The target was subunit M of eukaryotic translation initiation factor 3 (eif3m) from Schizosaccharomyces pombe, possibly a single domain of it. The site was a mostly helical surface bearing several acidic side chains.

Target sequence: DDEQSFAFLLEAVKMDNSTADEAVRELVQRAVNSPKYFFFDDIVTLPPVQQLEQSTLQLLGILSGGMTDDYVSWVAENHAHCQHQKFDEDAIARKMKLLTIASLATQAPNNTLSYGDVAKSLKIDENEVELWIIDVIRAGLVEGRMSQLTKTLSIHRSSY

Starting antibody Fv: VH: EVTLKESGPALVKPTQTLTLTCTFSGFSLSDRGVAVGWIRQPPGKALEWLANIYRNDDKYYNPSLKNRLTISKDTSKNQVVLTMTNMDPVDTATYYCARLDFGYMDVWGQGTMVTVSS VL: DIQMTQSPSSLSASVGDRVTITCLASEDIYSTLAWYQQKPGKAPKLLIYAASSLQSGVPSRFSGSGSGTDYTLTISSLQPEDFATYYCQQDYAQPRTFGGGTKVEIK

Modelled complex:
């Protein structure tokens, strides 16, 4: 079970600050590529992770607090790094869109997030927004109710 | 309308330090997905990338020149500065600054010719 | 450094001709390639990014294609204003590198 083996690897790195570089890199690779892992503060703060090269630390920082455009700027300078580290650029791009919606939801005034703001932040057509919102809800990052009439997401809970 | 303009000396003596300023309008380095870069072109030759700087102050340099280059920004003045040490006649070129929008150099300045000669 | 080899180095063509310029990378660049047009005395202008995406405001007669190490810029019907030098540029790996250029002259 990939989720169980990832959880064991994460706990192993948490328990042993001298964890071998290969295991730390495997943890990071699996976390950034996973469609199901979203909480990068747990990884970026680990002492063995802090010893990794600057390009990887920059990516982890973006995943823990950045937006889609931060990733697009980073990957523009780091295509070869992604190939060398076996980071899946497309999987990470998708993850960043979900994380961006979750961040917008947490900051949304009156717990209401407009589809227009989502479309602008993700640089997508407004007609694609509901599919992305469904995905962010399925990921467990946001609970809320969509309204096609008002073109808004009414936010009940945001975990991000 | 987005514009960039390079300014600096037209003539530099060998061993001197070149300082170029890119002043831009129509965008801000605080805008998401935006960066500014420097590129040079010796007369009759191909373009050579020098350096990029992003809004979060991440800096990227051409490795062959990185010991000679420094890039910095002043977001409040809409300026990016490139400094190049130990100039040599082979560094004679037109120097351009450009906006990077999501990683691509979509708007360029007109360029400034820098000649390195005794 | 990734070497970008353009061919031909120059060409002459008539208005209305289909013009093809090729760019060969020394290793796979995963379509992280841009094409620029530069007229004499002017700064380069971005035409194509990500190998095949047309920049806003660029005429549809320009197109880009290719993958791996082999990339092509095509002008489907050459116009008098297309007299220029064309450069490819990879942004896959540092340093970003440009091809040597292809000068297009109108007969």
């Amino acid at each position: 079970d990939d989720e169980q083996s990832f959880a064991f690897l994460l706990e192993a790195v948490k328990m042993d600050n001298s964890t071998a570089d290969e295991a730390v890199r495997e943890l990071v690779q699996r976390a950034v590529n996973s469609p199901k892992y979203f909480f990068f503060d747990d990884i970026v703060t680990l002492p063995p992770v802090q010893q990794l090269e600057q390009s990887t630390l920059q990516l982890l920082g973006i995943l823990s607090g950045g937006m889609t455009d931060d990733y697009v700027s980073w990957v523009a300078e780091n295509h070869a790094h992604c190939q060398h580290q076996k980071f899946d650029e497309d999987a990470i791009a998708r993850k960043m869109k979900l994380l961006t919606i979750a961040s917008l939801a947490t900051q949304a005034p009156n717990n209401t997030l407009s589809y227009g703001d989502v479309a602008k932040s993700l640089k997508i057509d407004e007609n694609e927004v509901e599919l992305w919102i469904i995905d962010v809800i399925r990921a467990g990052l946001v609970e809320g109710r969509m309204s096609q009439l008002t073109k808004t997401l009414s936010i009940h809970r945001s975990s991000y | 309308e987005v514009t960039l303009k390079e300014s600096g000396p037209a003539l530099v003596k060998p061993t001197q330090t070149l300082t170029l300023t890119c002043t831009f309008s129509g965008f801000s380095l605080s805008d998401r997905g935006v960066a500014v870069g420097w590129i040079r072109q010796p007369p009759g030759k191909a373009l050579e990338w020098l350096a990029n700087i992003y809004r979060n102050d991440d800096k990227y340099y051409n490795p062959s020149l990185k010991n000679r280059l420094t890039i910095s920004k002043d977001t409040s003045k809409n300026q990016v500065v490139l400094t190049m040490t130990n100039m040599d006649p082979v560094d004679t070129a037109t120097y351009y600054c450009a906006r990077l929008d999501f990683g691509y150099m979509d708007v360029w300045g007109q360029g400034t010719m820098v000649t390195v000669s005794s | 450094d990734i070497q970008m080899t353009q061919s031909p180095s120059s060409l002459s063509a008539s208005v209305g001709d289909r013009v093809t310029i090729t760019c060969l990378a020394s290793e796979d660049i995963y379509s992280t390639l841009a094409w620029y047009q530069q007229k004499p005395g002017k700064a380069p202008k971005l035409l194509i990014y990500a190998a095949s995406s047309l920049q806003s405001g660029v005429p549809s007669r320009f197109s880009g294609s290719g993958s791996g190490t082999d990339y092509t810029l095509t002008i489907s019907s050459l116009q008098p204003e297309d007299f220029a030098t064309y450069y490819c540029q990879q942004d896959y790996a540092q340093p970003r590198t440009f091809g040597g250029g292809t000068k297009v002259e109108i007969k």

Residues were numbered sequentially along each chain, and antibody positions are marked heavy or light. All structures and binding outcomes were predicted in silico, and none was measured. Each mutant was built on and compared with the reference, the best design up to that point.

The first mutant carried light p.Ala93Met in CDR-L3, where the alanine had only grazed target Ala80. When binding was assessed, the mutant was predicted, with some doubt, to bind less strongly than the reference, and it was set aside. The methionine rested against target Ala80, and salt bridges appeared from heavy Arg55 to target Asp69 and from heavy Asp101 to target Lys123. These gains did not explain the result.

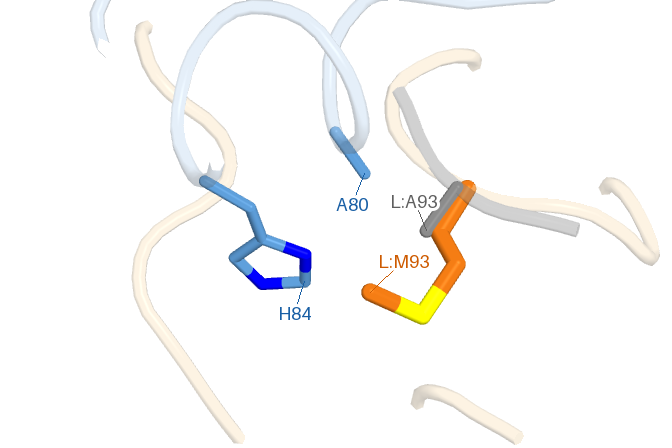
Light p.Ala93Met beside target Ala80 and His84, with the old side chain gray, the new one orange and target residues blue. These views use one predicted model apiece and draw its polar contacts as dashes; a bond that most other predictions lack is treated as absent in the text.

Light p.Thr32Tyr replaced a CDR-L1 threonine that lay against target His79. This mutant was predicted to bind more avidly than the reference, and the substitution was carried forward. The tyrosine kept the packing and added hydrogen bonds to target His79 and Glu89. Its longer side chain presumably brought a polar group within reach of partners too distant for threonine.

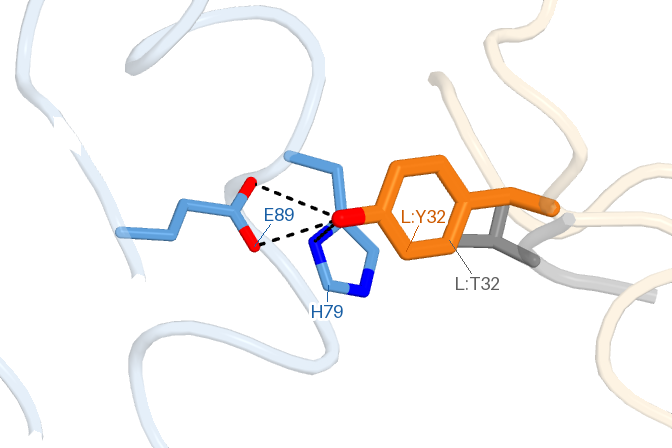
Light p.Thr32Tyr with target His79 and Glu89.

Light p.Tyr92Ser altered a CDR-L3 tyrosine that packed against target His79, Ala80 and Gln83 and shared a backbone hydrogen bond with that alanine. The computed outcome was a greatly destabilized complex, so the tyrosine stayed. Serine preserved only the backbone bond, and the antibody shifted. Heavy Arg32, Tyr54 and Phe102 lost their packing on target Asp69, Glu77 and Val72, respectively. Heavy CDR-H1 gained hydrogen bonds to target Leu122 and Lys123, but heavy Arg32 also approached the like charge of target Lys97. The ring seemed to have steadied the whole interface.

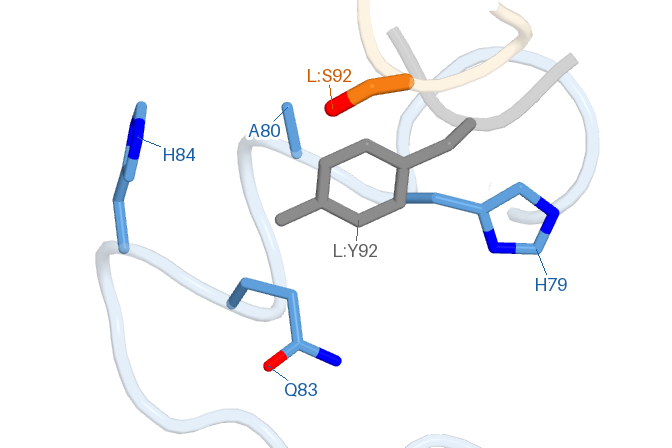
Light p.Tyr92Ser with target His79, Ala80, Gln83 and His84.

Heavy p.Arg32Tyr was paired with light p.Asp91Tyr. The CDR-H1 arginine had packed and formed a salt bridge with target Asp69, while its backbone hydrogen-bonded to target Lys123. The CDR-L3 aspartate had just brushed target Ala76 and His79. The model suggested that the pair hindered recognition of the target, and neither substitution was kept. Heavy Tyr32 spread over target Thr68, Asp69, Val72 and Lys123, whereas light Tyr91 remained marginal. Hydrogen bonds formed elsewhere, but heavy Phe102 came away from target Lys123, and light Tyr92 from target Gln83. Losing the salt bridge may have outweighed the new packing, although the two substitutions could not be separated.

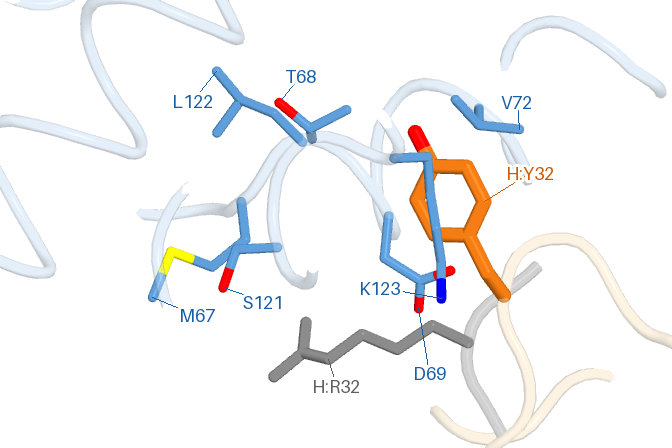
Heavy p.Arg32Tyr among target residues including Thr68, Asp69, Val72 and Lys123.

The next mutant combined heavy p.Arg55Trp in CDR-H2 with heavy p.Phe102Leu in CDR-H3. The arginine had formed a salt bridge with target Asp69, and the phenylalanine had leaned on target Val72 and Lys123. The mutant was predicted to be a better binder than the reference, and both substitutions were retained. The tryptophan lay across target Asp69 and Asp70 and hydrogen-bonded to Ser73, while the leucine only skimmed target Val72 and Ala76. A broad indole with its own hydrogen-bond donor plausibly suited this helix, but the smaller leucine could also have eased the fit.

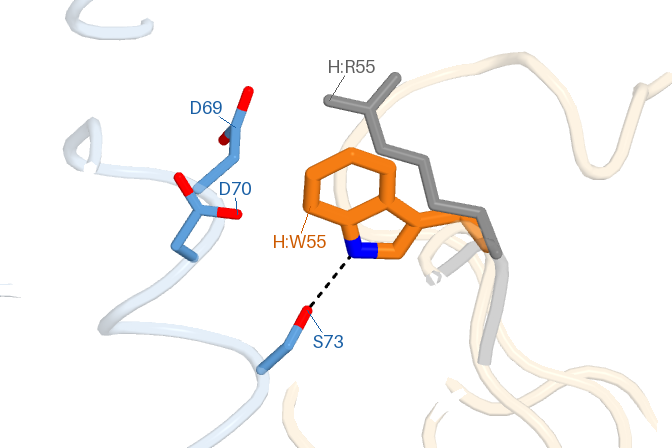
Heavy p.Arg55Trp with target Asp69, Asp70 and Ser73.

Heavy p.Tyr60Arg and heavy p.Gly103Ile changed a CDR-H2 tyrosine that rested on target Glu77 and a CDR-H3 glycine that scarcely reached target Ala76. On assessment, modelled binding was far weaker than that of the reference, and the pair was dropped. The antibody could no longer be placed reliably on the target. Lost aromatic packing or crowding at the glycine position could have been responsible.

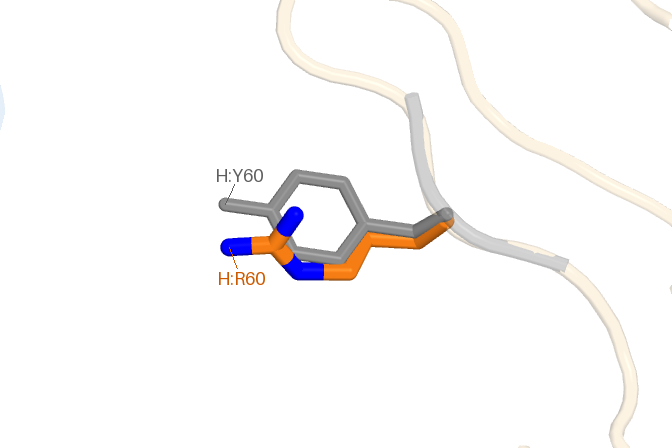
Heavy p.Tyr60Arg, with the reference overlaid on the mutant's pose and no target residue near enough to draw.

Light p.Asp91Gly came with light p.Arg96Tyr, both in CDR-L3. The aspartate had sat at the fringe of target Ala76 and His79, while the arginine had made a salt bridge to target Glu77 and a hydrogen bond to the backbone of target Ala76. The mutant was expected to bind less avidly than the reference and was not kept. It adopted a different pose, in which both new residues made only glancing contact with target Ala80. Removal of the charge pair was a plausible cause, though glycine may also have loosened the loop.

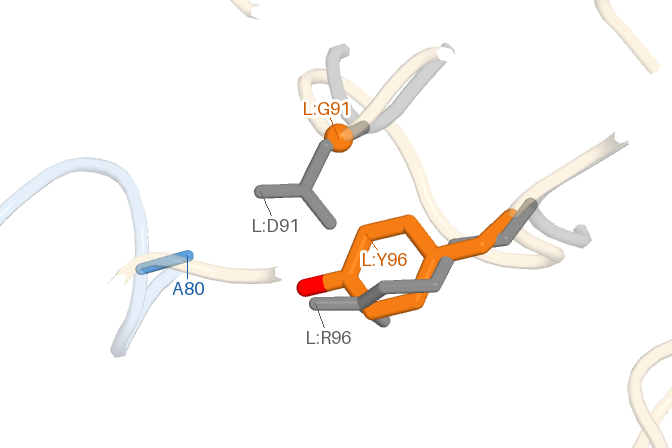
Light p.Arg96Tyr and p.Asp91Gly near target Ala80, with the reference overlaid on the mutant's pose.

Light p.Asp91Gly was then combined with light p.Gln94His. In contrast to the peripheral aspartate, this CDR-L3 glutamine had hydrogen-bonded to both the side chain and the backbone of target Glu77. The predicted outcome was severe destabilization of the complex, and the reference stood. No dependable binding mode emerged, so contacts offered no explanation. The glycine shared with the previous mutant was a suspect, but it had not been tested alone.

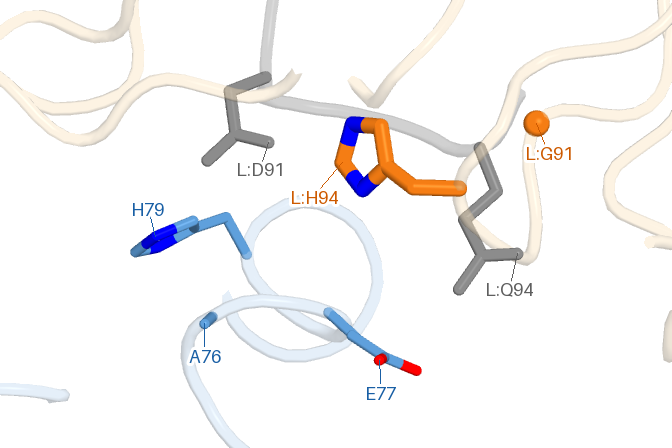
Light p.Gln94His and p.Asp91Gly with target Ala76, Glu77 and His79.

Heavy p.Leu102Phe was made together with light p.Arg96His. The leucine had been in faint contact with target Val72 and Ala76, and the arginine had held target Glu77 and the Ala76 backbone. The model suggested that recognition was greatly hindered, and both substitutions were discarded. The antibody's position was too uncertain to assign contacts. Histidine, shorter and mostly uncharged, would be a poor replacement in a salt bridge, though the returning phenylalanine may have contributed.

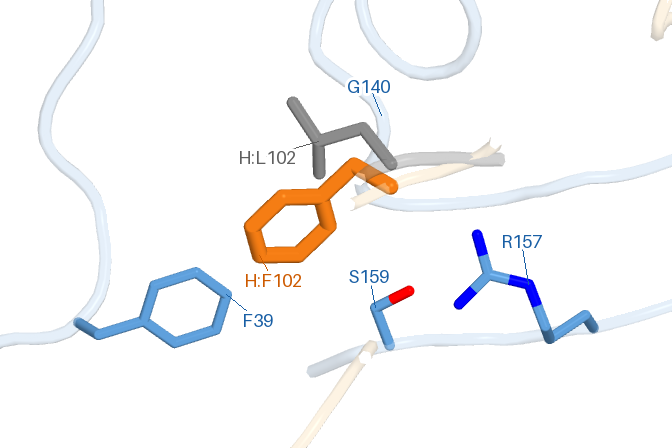
Heavy p.Leu102Phe near target Phe39, Gly140, Arg157 and Ser159, with the reference overlaid on the mutant's pose.

Heavy p.Leu102Phe was also paired with heavy p.Tyr60His, changing the same marginal leucine and the ring that lay on target Glu77. The mutant was computed to be a far poorer binder than the reference, which was retained. Again there was no trustworthy pose. Histidine may not have reproduced the tyrosine's packing. Alternatively, heavy Phe102, accommodated earlier alongside heavy Arg55, may have fitted badly with heavy Trp55 present.

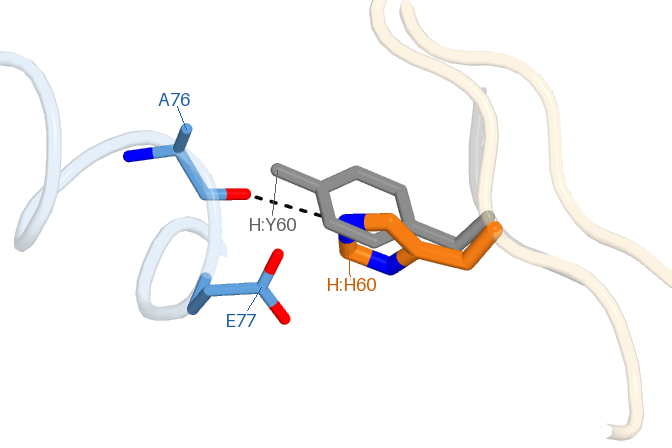
Heavy p.Tyr60His near target Ala76 and Glu77, with the reference overlaid on the mutant's pose.

Light p.Asp91Ser and light p.Gln94Ile replaced the aspartate bordering target Ala76 and His79 and the glutamine hydrogen-bonded to target Glu77. When assessed, this mutant was predicted to bind more strongly than the reference, and it took over that role. The serine remained peripheral, the isoleucine hardly met target Glu77, and light Arg96 lost its hydrogen bond to the target Ala76 backbone. The contacts thus did not account for the gain. Removing a negative charge near an acidic surface, without the flexibility of glycine or the bulk of tyrosine, might have helped, as might an effect of isoleucine on loop shape.

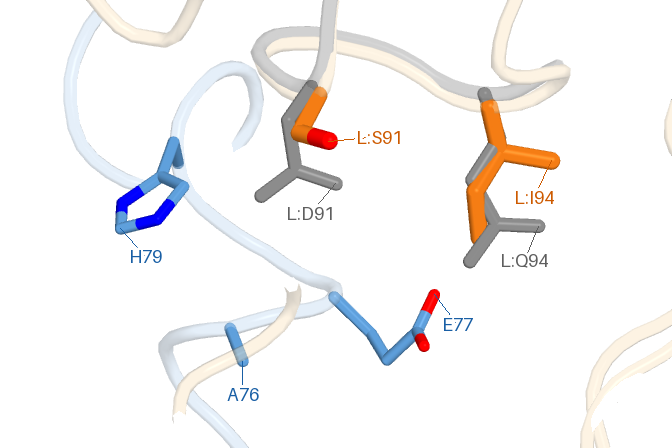
Light p.Asp91Ser and p.Gln94Ile with target Ala76, Glu77 and His79.

Heavy p.Gly103Phe was made alone, at the glycine that grazed target Ala76. The mutant was expected to bind far less avidly than the reference, so the glycine was kept. The complex could not be modelled with confidence. This position probably lacked room for a ring, or needed a backbone conformation that glycine adopts most easily.

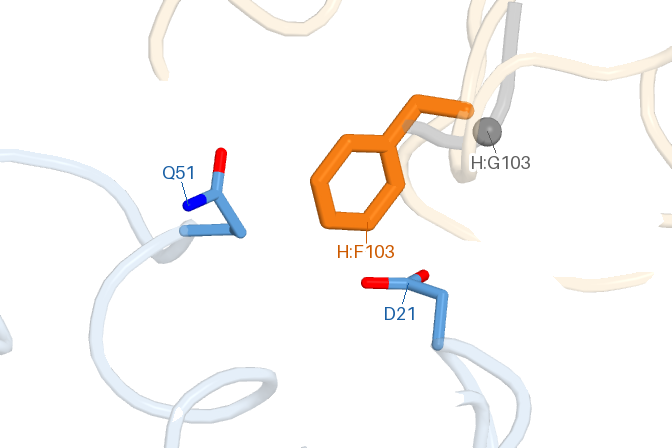
Heavy p.Gly103Phe near target Asp21 and Gln51, with the reference overlaid on the mutant's pose.

Light p.Tyr32Gln exchanged the tyrosine that packed against target His79 and hydrogen-bonded to it and to target Glu89. The predicted outcome was a complex of about the same stability, and the reference was unchanged. Glutamine kept both kinds of contact with target His79 but lost the bond to target Glu89. Reaching the histidine with a polar group therefore seemed more important than aromaticity or the glutamate contact.

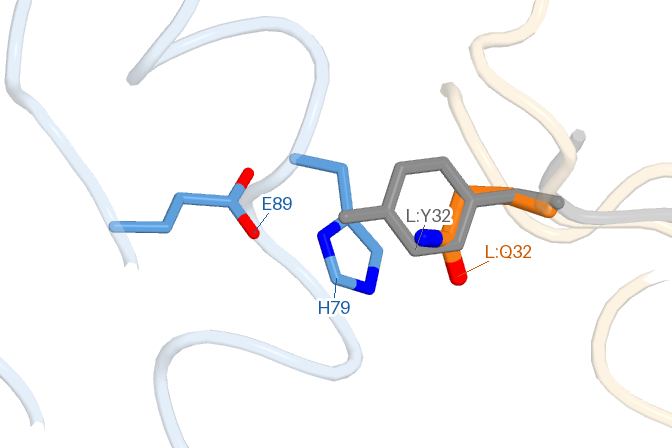
Light p.Tyr32Gln with target His79 and Glu89.

Heavy p.Gly103Ala was combined with light p.Ser91Asp. Both old residues had brushed target Ala76, and the serine also target His79. The model suggested that the pair strongly hindered recognition, and it was not adopted. No reliable placement was obtained. Light Asp91 had been tolerated in earlier references, which hinted that even a methyl group was too much at heavy position 103, although the restored negative charge could have shared the blame.

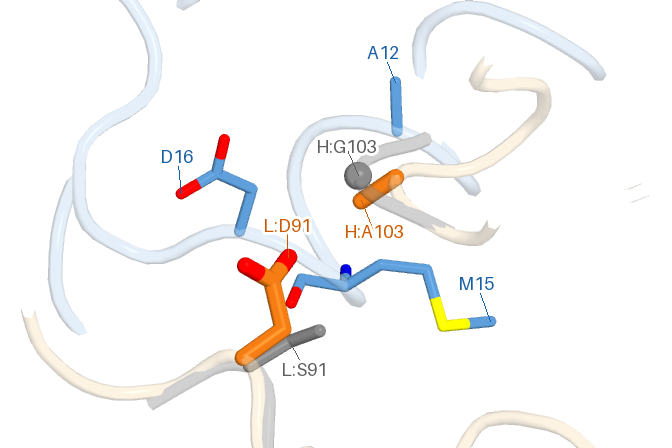
Heavy p.Gly103Ala and light p.Ser91Asp with target Ala12, Met15 and Asp16, the reference overlaid on the mutant's pose.

The best design of the series carried heavy p.Arg55Trp and p.Phe102Leu with light p.Thr32Tyr, p.Asp91Ser and p.Gln94Ile. Its predicted binding was far better than that of the starting antibody, and its interface was modelled with confidence.

Final sequence: VH: EVTLKESGPALVKPTQTLTLTCTFSGFSLSDRGVAVGWIRQPPGKALEWLANIYWNDDKYYNPSLKNRLTISKDTSKNQVVLTMTNMDPVDTATYYCARLDLGYMDVWGQGTMVTVSS VL: DIQMTQSPSSLSASVGDRVTITCLASEDIYSYLAWYQQKPGKAPKLLIYAASSLQSGVPSRFSGSGSGTDYTLTISSLQPEDFATYYCQQSYAIPRTFGGGTKVEIK

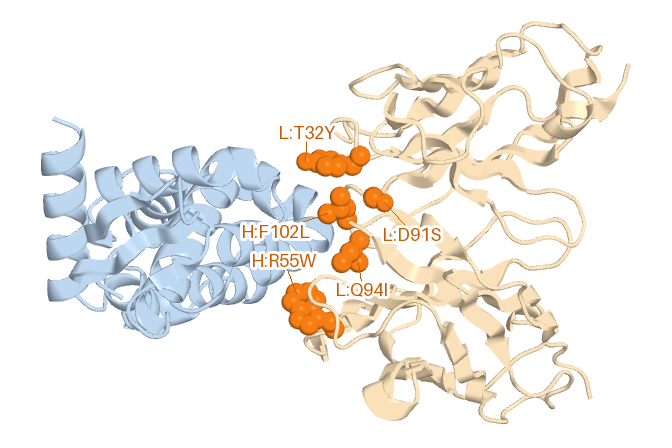
The whole final complex, with the target pale blue, the antibody pale orange and side chains that differ from the start shown as orange spheres.

Overall, the predictions favored aromatic side chains laid along the target's helices, supported by arginines at its acidic residues. Light Tyr92, covering target His79, Ala80 and Gln83, had the clearest support, and light Tyr30 added packing on target Gln83. Light position 32 suited a polar side chain long enough to hydrogen-bond to target His79, either tyrosine or glutamine. Target Glu77 was held by a salt bridge from light Arg96, packing from heavy Tyr60, and hydrogen bonds from the untested heavy Asn52 and Tyr54. Target Asp69 and Asp70 were met by the charge of heavy Arg32 and the ring of heavy Trp55. The evidence for these arginines, heavy Tyr60 and heavy Trp55 came only from paired substitutions, as did that for heavy Leu102 and light Ser91 and Ile94.

The predictions disfavored shrinking light Tyr92 to serine, and they went against every mutant that replaced heavy Gly103, heavy Tyr60 or light Arg96, or put glycine at light position 91. Added contacts alone were a poor guide, and at heavy position 103 the favored choice was no side chain at all.